Student: How does a small protein grip a surface that is oily and charged at once? On this target, a peptidase inhibitor family I36 protein from Nocardia mexicana, strand residues Tyr28, Leu59, Tyr61 and Val86 offer greasy contact, yet Arg58 and Asp88 sit among them with opposite charges, and loops add Leu18, Glu19 and Asp30. Here are the sequences.
Target: MAVASAPVIAAAPAQAALECPYPNVCFYDDSGRRTGEFNDVTSEWQNIPPGAASHGARLAYNTRNDDVAYLRFEGGKQLCLPPGQVFDLSNGTLNGIRIAKSAKCE
Starting binder: DEEEAEREFRFMRRFAERMLENLEEREPTEERREIKRELRELLREIEGGPAPSQVSEFFSKFYKIAKKFFKSQ

The two are predicted to dock like this:
């Protein structure tokens, strides 16, 4: 009798969960936990609404080499996160991201 | 204020501890050893109970280390 095998998704070690694999933009909370990964280049905002894990994230890291990530905050403020950069987001409440096909913030 | 400063130092401590734990499980390289030394020094300084007015100074140190850590991935 064959044993039915189900895919087993092994929990990542806590240390591996901190890493941000290319080509993601990763977000981290106040405890240093990675809460989200975004990698789609889009013309529209990708919303991070209240209740989403990355809403109000504390840090962001953009692993991409040639694409900026625009970050949107409650109140409408925006920041541009250049390729390879880590930004402190503590002055706002993150609610959106848009990854663009440009290496330069405009 | 003192409560806000305590939150900031706690954030830096927790995040630095996570980065250090990550590096302990990785293959040693000279770059990783240097980042570990910087993290241990930062944690030692935070343990010393810095004044609330020093938050910006400590965050600047933390931020430089975090950038090195993420780029070393």
């Amino acid at each position: 009798m064959a044993v039915a095998s189900a895919p087993v998704i092994a929990a990542a070690p806590a240390q591996a969960a901190l890493e941000c694999p290319y080509p993601n933009v990763c977000f981290y909370d106040d405890s240093g936990r990675r809460t989200g990964e975004f990698n789609d280049v889009t013309s529209e905002w990708q919303n991070i609404p209240p209740g989403a894990a990355s809403h109000g994230a504390r840090l962001a890291y953009n692993t991409r080499n040639d694409d900026v990530a625009y970050l949107r905050f409650e109140g409408g403020k925006q920041l541009c996160l250049p390729p390879g950069q880590v930004f402190d987001l503590s002055n706002g409440t993150l609610n959106g991201i848009r990854i663009a096909k440009s290496a330069k913030c405009e | 204020d003192e409560e806000e400063a305590e939150r900031e130092f706690r954030f830096m401590r927790r995040f630095a501890e996570r980065m250090l734990e990550n590096l302990e499980e990785r293959e040693p390289t000279e770059e990783r050893r240097e980042i570990k030394r910087e993290l241990r020094e930062l944690l030692r300084e935070i343990e010393g109970g810095p004044a609330p007015s020093q938050v910006s100074e400590f965050f600047s140190k933390f931020y430089k280390i975090a950038k090195k850590f993420f780029k070393s991935q």

Tutor: The binder lays two helices, the first and the third, across that patch. Each edit is tried on the best design so far, the baseline. Structures and outcomes here are all computed, and none has been measured in a lab.

Student: The first step is Glu8 to Gln, on the first helix. What does Glu8 do?

Tutor: It forms a salt bridge with the target's Arg58. The edit underperforms the baseline in silico, so Glu8 stays. Gln8 still hydrogen-bonds Arg58, but it is neutral, and the lost charge attraction probably matters. Some contacts made by the binder's Tyr63 and Phe70 also vanish.

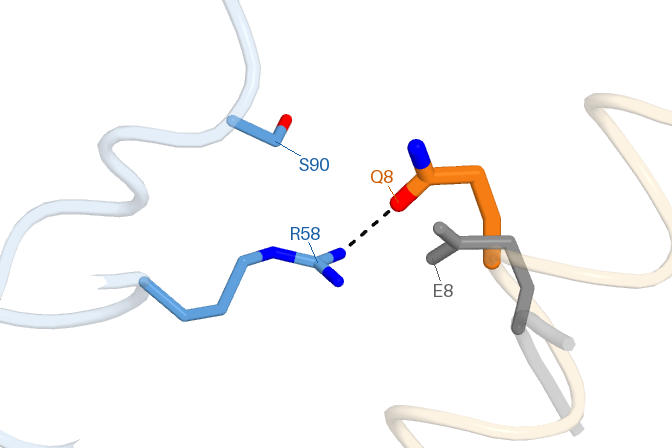
Glu8 to Gln beside the target's Arg58 and Ser90, with the old side chain gray, the new one orange and the target's residues blue. These views use one predicted model apiece and draw its polar contacts as dashes; some don't hold up in repeat predictions, and the text doesn't count them.

Student: Next, Phe15 to Leu, also on the first helix. Phe15 touches the target's Tyr28, Gly32 and Leu59.

Tutor: The two designs come out level, and the baseline is kept. Leu15 holds only Gly32, so the contact list alone would suggest a loss. Perhaps staying oily is enough to compensate.

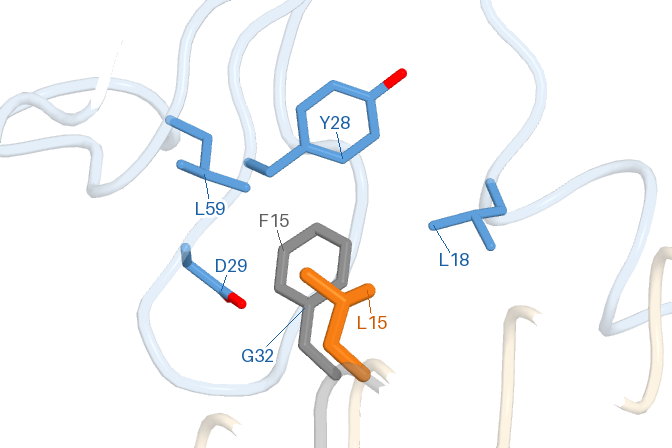
Phe15 to Leu near the target's Leu18, Tyr28, Asp29, Gly32 and Leu59.

Student: Now two edits on the third helix: Tyr63 to Leu and Lys68 to Gly. Tyr63 rests on Val86 and its side chain hydrogen-bonds that residue's backbone. Does Lys68 do anything?

Tutor: It has no lasting contact with the target. Together the edits outperform the baseline in silico, and both are carried forward. Leu63 touches Leu59 and Val86 only lightly, while the binder's Phe59 now reaches Arg58 and Phe62 reaches Leu59. The contacts don't clearly explain the gain, and the pair can't be split.

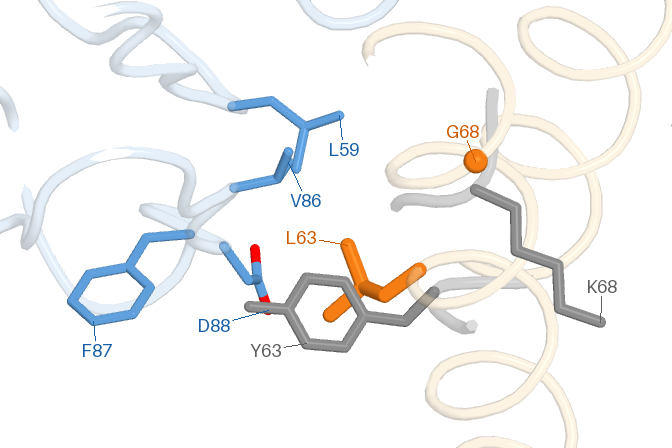
Tyr63 to Leu and Lys68 to Gly near the target's Leu59, Val86, Phe87 and Asp88.

Student: Then Asn22 to Glu, toward the end of the first helix. What does Asn22 touch in this new baseline?

Tutor: Just a glancing contact with the target's Glu19. The edit brings a predicted gain, and Glu22 joins the baseline. Its side chain lies against Ala17 and Leu18 and hydrogen-bonds the backbone of Leu18. That fuller contact likely helps, even though the binder's Arg26 loses its salt bridge with Glu19.

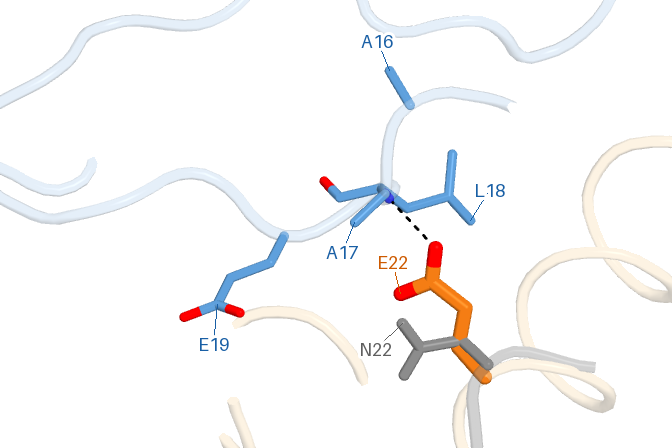
Asn22 to Glu near the target's Ala16, Ala17, Leu18 and Glu19.

Student: What if Arg18 becomes Asp and Glu22 becomes Phe? Arg18 touches Leu18 and hydrogen-bonds Gln15 and the backbones of Ala16 and Gly32.

Tutor: This step shows a large predicted loss, so neither edit is kept. Asp18 only grazes Leu18 and Ser31. Phe22 covers Gln15, Leu18 and Glu19 but cannot make Glu22's hydrogen bond. The lost polar contacts are a plausible cause, though the two edits can't be separated.

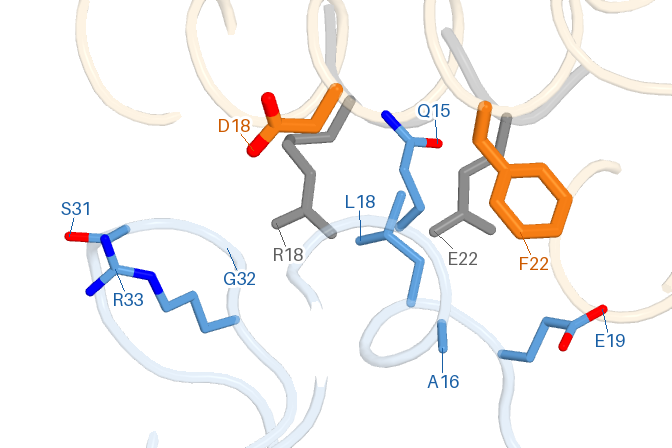
Arg18 to Asp and Glu22 to Phe near the target's Gln15, Ala16, Leu18, Glu19, Ser31, Gly32 and Arg33.

Student: Back to the third helix, with Phe59 to Met and Ala66 to Val. Phe59 touches the target's Arg58 and Asp88, and Ala66 touches nothing lasting.

Tutor: No real change is predicted, and the baseline stands. Met59 keeps Asp88 but not Arg58, and Val66 gains Val86. Contacts lost by the binder's Arg18, Phe62 and Lys67 may offset that gain.

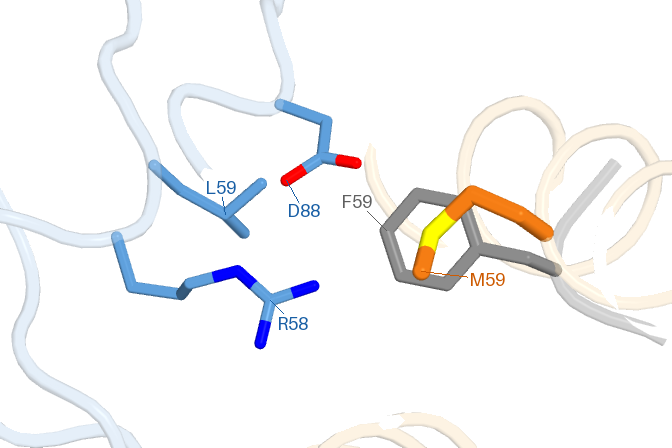
Phe59 to Met near the target's Arg58, Leu59 and Asp88.

Student: Three edits on the first helix come next: Phe11 to Lys, Met19 to Val and Glu22 to Val. Phe11 covers Asp30, Arg58 and Leu59, and Met19 covers Leu18.

Tutor: The trio falls far behind the baseline in silico and is dropped. The model can't place this variant reliably, so there are no new contacts to read. Putting a charge where Phe11 covers Leu59 may hurt, but no single edit can be blamed.

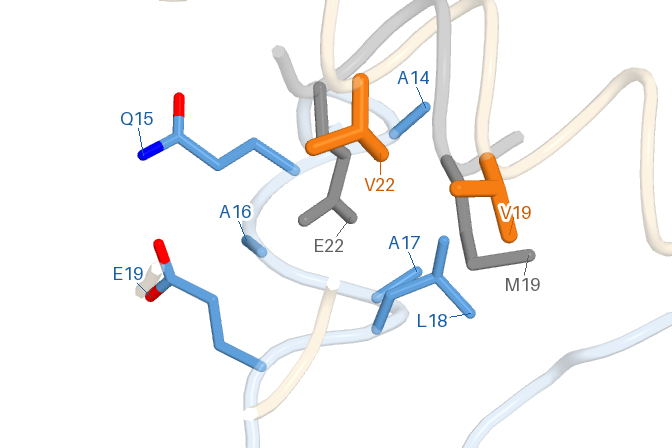
Glu22 to Val and Met19 to Val near the target's Ala14, Gln15, Ala16, Ala17, Leu18 and Glu19.

Student: Could Phe15 to Met work, paired with Leu63 to Ile? Phe15 now touches Leu18 as well as Tyr28, Gly32 and Leu59.

Tutor: The pair underperforms in silico, and the baseline stays. Met15 keeps only Gly32, while Ile63 has the same light contacts as Leu63. Lost aromatic contact at 15 is a likely factor, but the binder's Gln73 also lets go of Cys20.

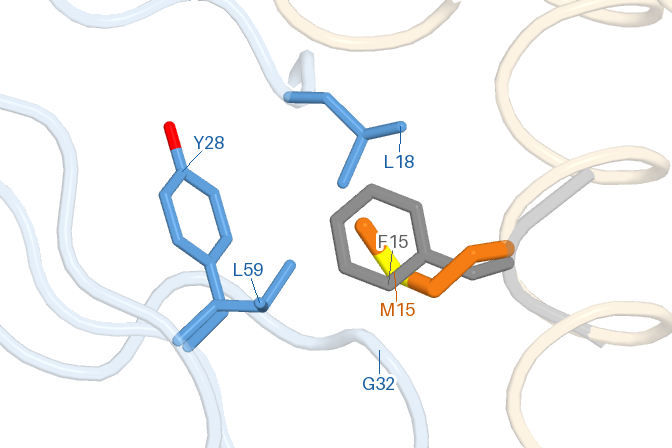
Phe15 to Met near the target's Leu18, Tyr28, Gly32 and Leu59.

Student: Another trio: Glu4 to Lys, Glu8 to Asp and Phe59 to Met. Glu4 has no lasting contact, Glu8 still pairs with Arg58, and Phe59 touches Arg58 and Asp88.

Tutor: This one outperforms the baseline in silico, and all three edits are carried forward. Lys4 hydrogen-bonds the target's Ser90, Asp8 keeps the salt bridge, and Met59 and Leu63 both touch Asp88. The new bond at Lys4 may contribute, but the credit belongs to the set.

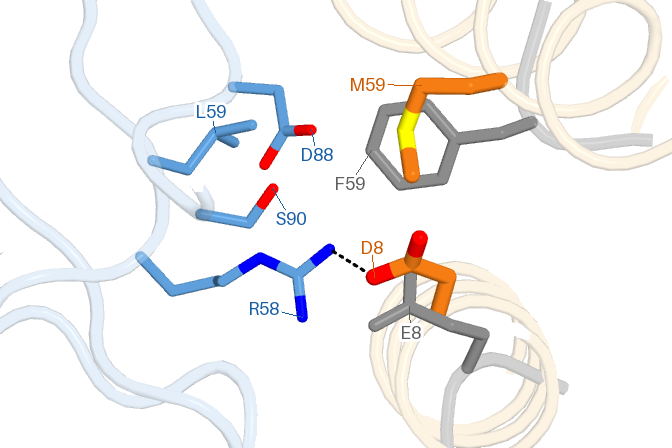
Phe59 to Met and Glu8 to Asp near the target's Arg58, Leu59, Asp88 and Ser90.

Student: Now Met59 back to Phe, with Phe70 to Lys. Phe70, on the third helix, covers Tyr28, Leu59, Tyr61 and Val86.

Tutor: A large predicted loss, so both edits are dropped. The variant's pose is too uncertain to read contacts from. A charged lysine is a poor match for that oily, aromatic pocket, which probably weighs heavily, though Met59 changed too.

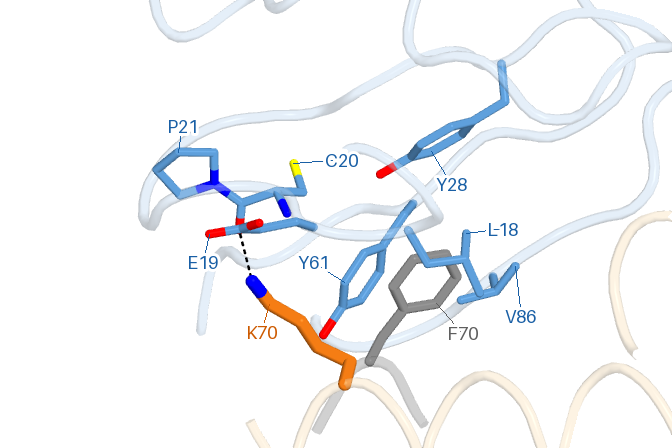
Phe70 to Lys near the target's Leu18, Glu19, Cys20, Pro21, Tyr28, Tyr61 and Val86.

Student: And Phe70 to Tyr, on its own?

Tutor: It ranks on a par with the baseline, which is kept. Tyr70 still covers Tyr28 and Tyr61, and its side chain hydrogen-bonds Tyr28 and the backbone of Leu18. Contacts with Leu59 and Val86 go, so gains and losses may cancel.

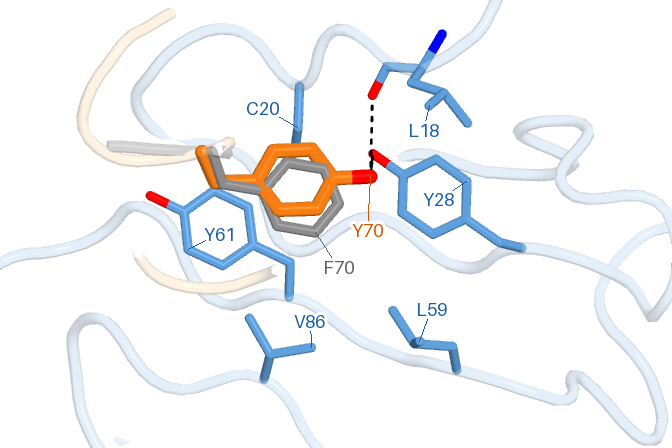
Phe70 to Tyr near the target's Leu18, Cys20, Tyr28, Leu59, Tyr61 and Val86.

Student: Three more together: Asp8 to Ser, Arg18 to Asn and Met59 to Tyr. Asp8 pairs with Arg58, Arg18 lies on Gly32, and Met59 on Asp88.

Tutor: The set does far worse in silico, and the baseline holds. Yet Tyr59 hydrogen-bonds Arg58 and Asp88, Asn18 hydrogen-bonds the backbone of Gly32, and Ser8 hydrogen-bonds Arg58. Ser8 has no charge to offer Arg58, a plausible part of the loss.

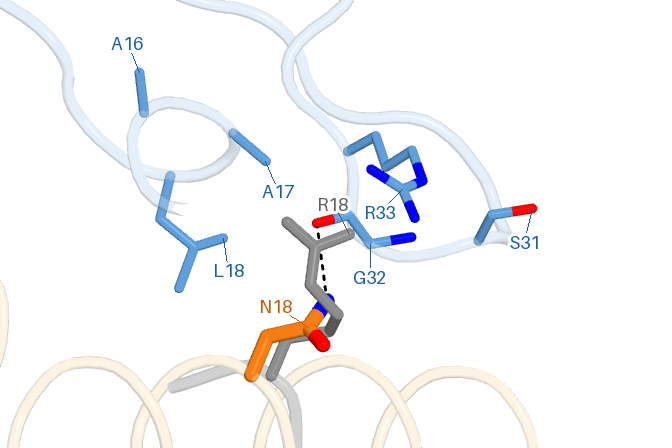
Arg18 to Asn near the target's Ala16, Ala17, Leu18, Ser31, Gly32 and Arg33.

Student: What about Asp8 to Tyr with Phe15 to Thr?

Tutor: That gives up the charge facing Arg58 and the ring over Leu18, Tyr28, Gly32 and Leu59. The predicted loss is large, and neither edit is kept. No trustworthy pose shows what replaces those contacts. Either removal could hurt, and this step can't apportion the damage.

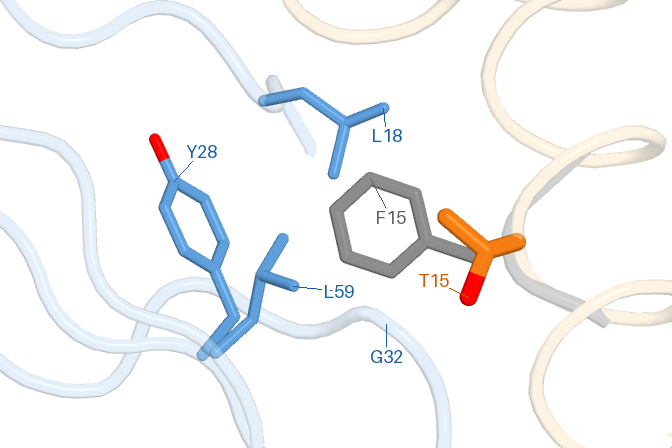
Phe15 to Thr, laid onto the earlier design's pose, near the target's Leu18, Tyr28, Gly32 and Leu59.

Student: Then Phe15 to Gln alone?

Tutor: It underperforms in silico, so Phe15 remains. Gln15 touches only Gly32. A polar side chain probably suits these oily neighbors poorly. Leu15, which also kept just Gly32, held level in an earlier baseline.

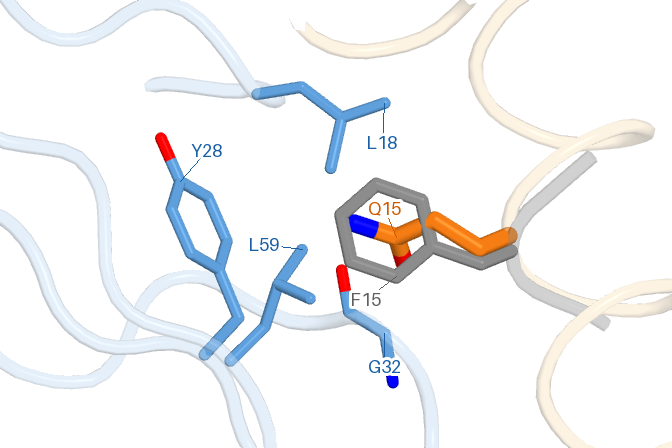
Phe15 to Gln near the target's Leu18, Tyr28, Gly32 and Leu59.

Student: Lys67 to Leu, on the third helix? Lys67 hydrogen-bonds the target's Gln85 and lies along Val86.

Tutor: The prediction barely moves, and the baseline is unchanged. Leu67 covers Tyr61 and Val86, but the hydrogen bond goes and Phe70 loses Val86. Oily contact may simply be replacing polar contact.

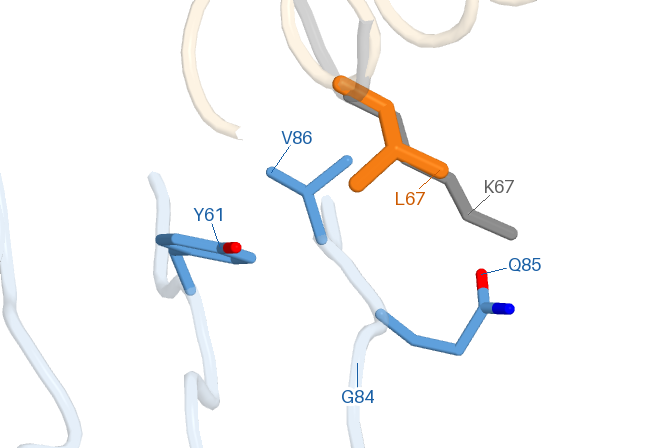
Lys67 to Leu near the target's Tyr61, Gly84, Gln85 and Val86.

Student: Next, Phe11 to Gln, Glu22 to Phe and Met59 to Lys. Surely a lysine suits Asp88?

Tutor: Lys59 does form a salt bridge with Asp88 and hydrogen-bonds Ser90. Even so, the trio shows a large predicted loss and is dropped. Gln11 keeps Asp30 but loses Arg58 and Leu59, and Phe22 again lacks Glu22's hydrogen bond. Those losses may outweigh the new salt bridge, but the edits aren't separated.

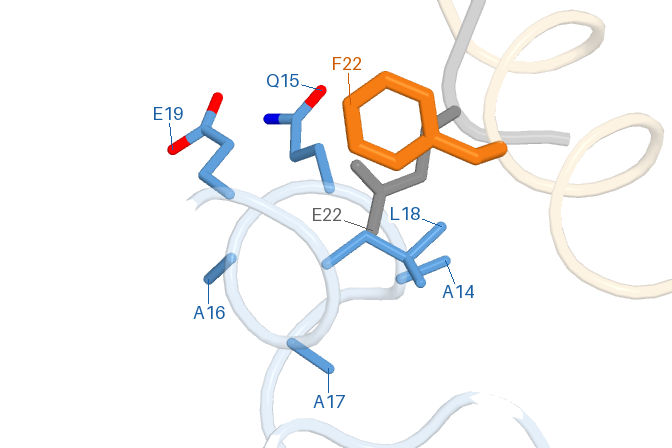
Glu22 to Phe near the target's Ala14, Gln15, Ala16, Ala17, Leu18 and Glu19.

Student: So which design stands at the end?

Tutor: The one set by Glu4 to Lys, Glu8 to Asp and Phe59 to Met, which also carries Glu22, Leu63 and Gly68. It is predicted to far outperform the start.
Final binder: DEEKAERDFRFMRRFAERMLEELEEREPTEERREIKRELRELLREIEGGPAPSQVSEFMSKFLKIAKGFFKSQ

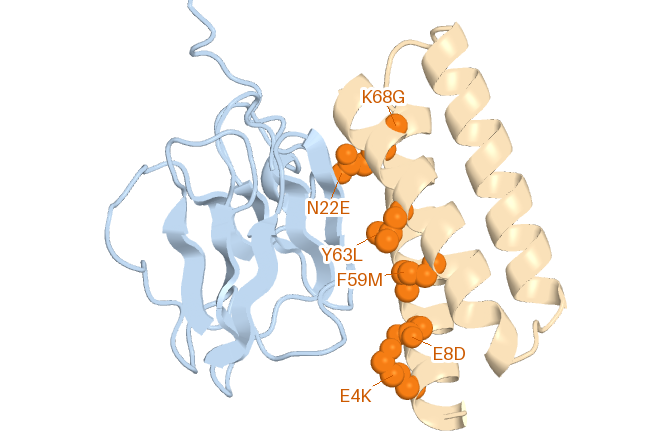
The whole final complex, with the target pale blue, the binder pale orange and the side chains that differ from the start as orange spheres.

Student: What does this target want from a binder, then?

Tutor: The predictions favor an oily core with charges placed around it. Position 15 wants a large oily side chain: Phe is kept, Leu held level, and Gln alone lost ground. Position 70 wants an aromatic ring, Phe or Tyr, while Lys appeared only in a heavily losing pair. Phe11 is best left alone, since Lys and Gln there came only in losing sets.

Student: And the charges?

Tutor: Position 8 should stay acidic to face Arg58, because neutral Gln lost by itself. Glu22 suits the Leu18 loop, and its arrival was a gain on its own. Phe or Val there, like Asp or Asn in place of Arg18, appeared only in losing combinations, so avoid them with some doubt. Position 67 tolerates Lys or Leu. Met59, Lys4 and Leu63 belong to winning sets, but their separate worth is unproven. Above all, don't trade oily contact for a new polar bond and assume a gain: Lys59 found its salt bridge, and its set still fell far behind.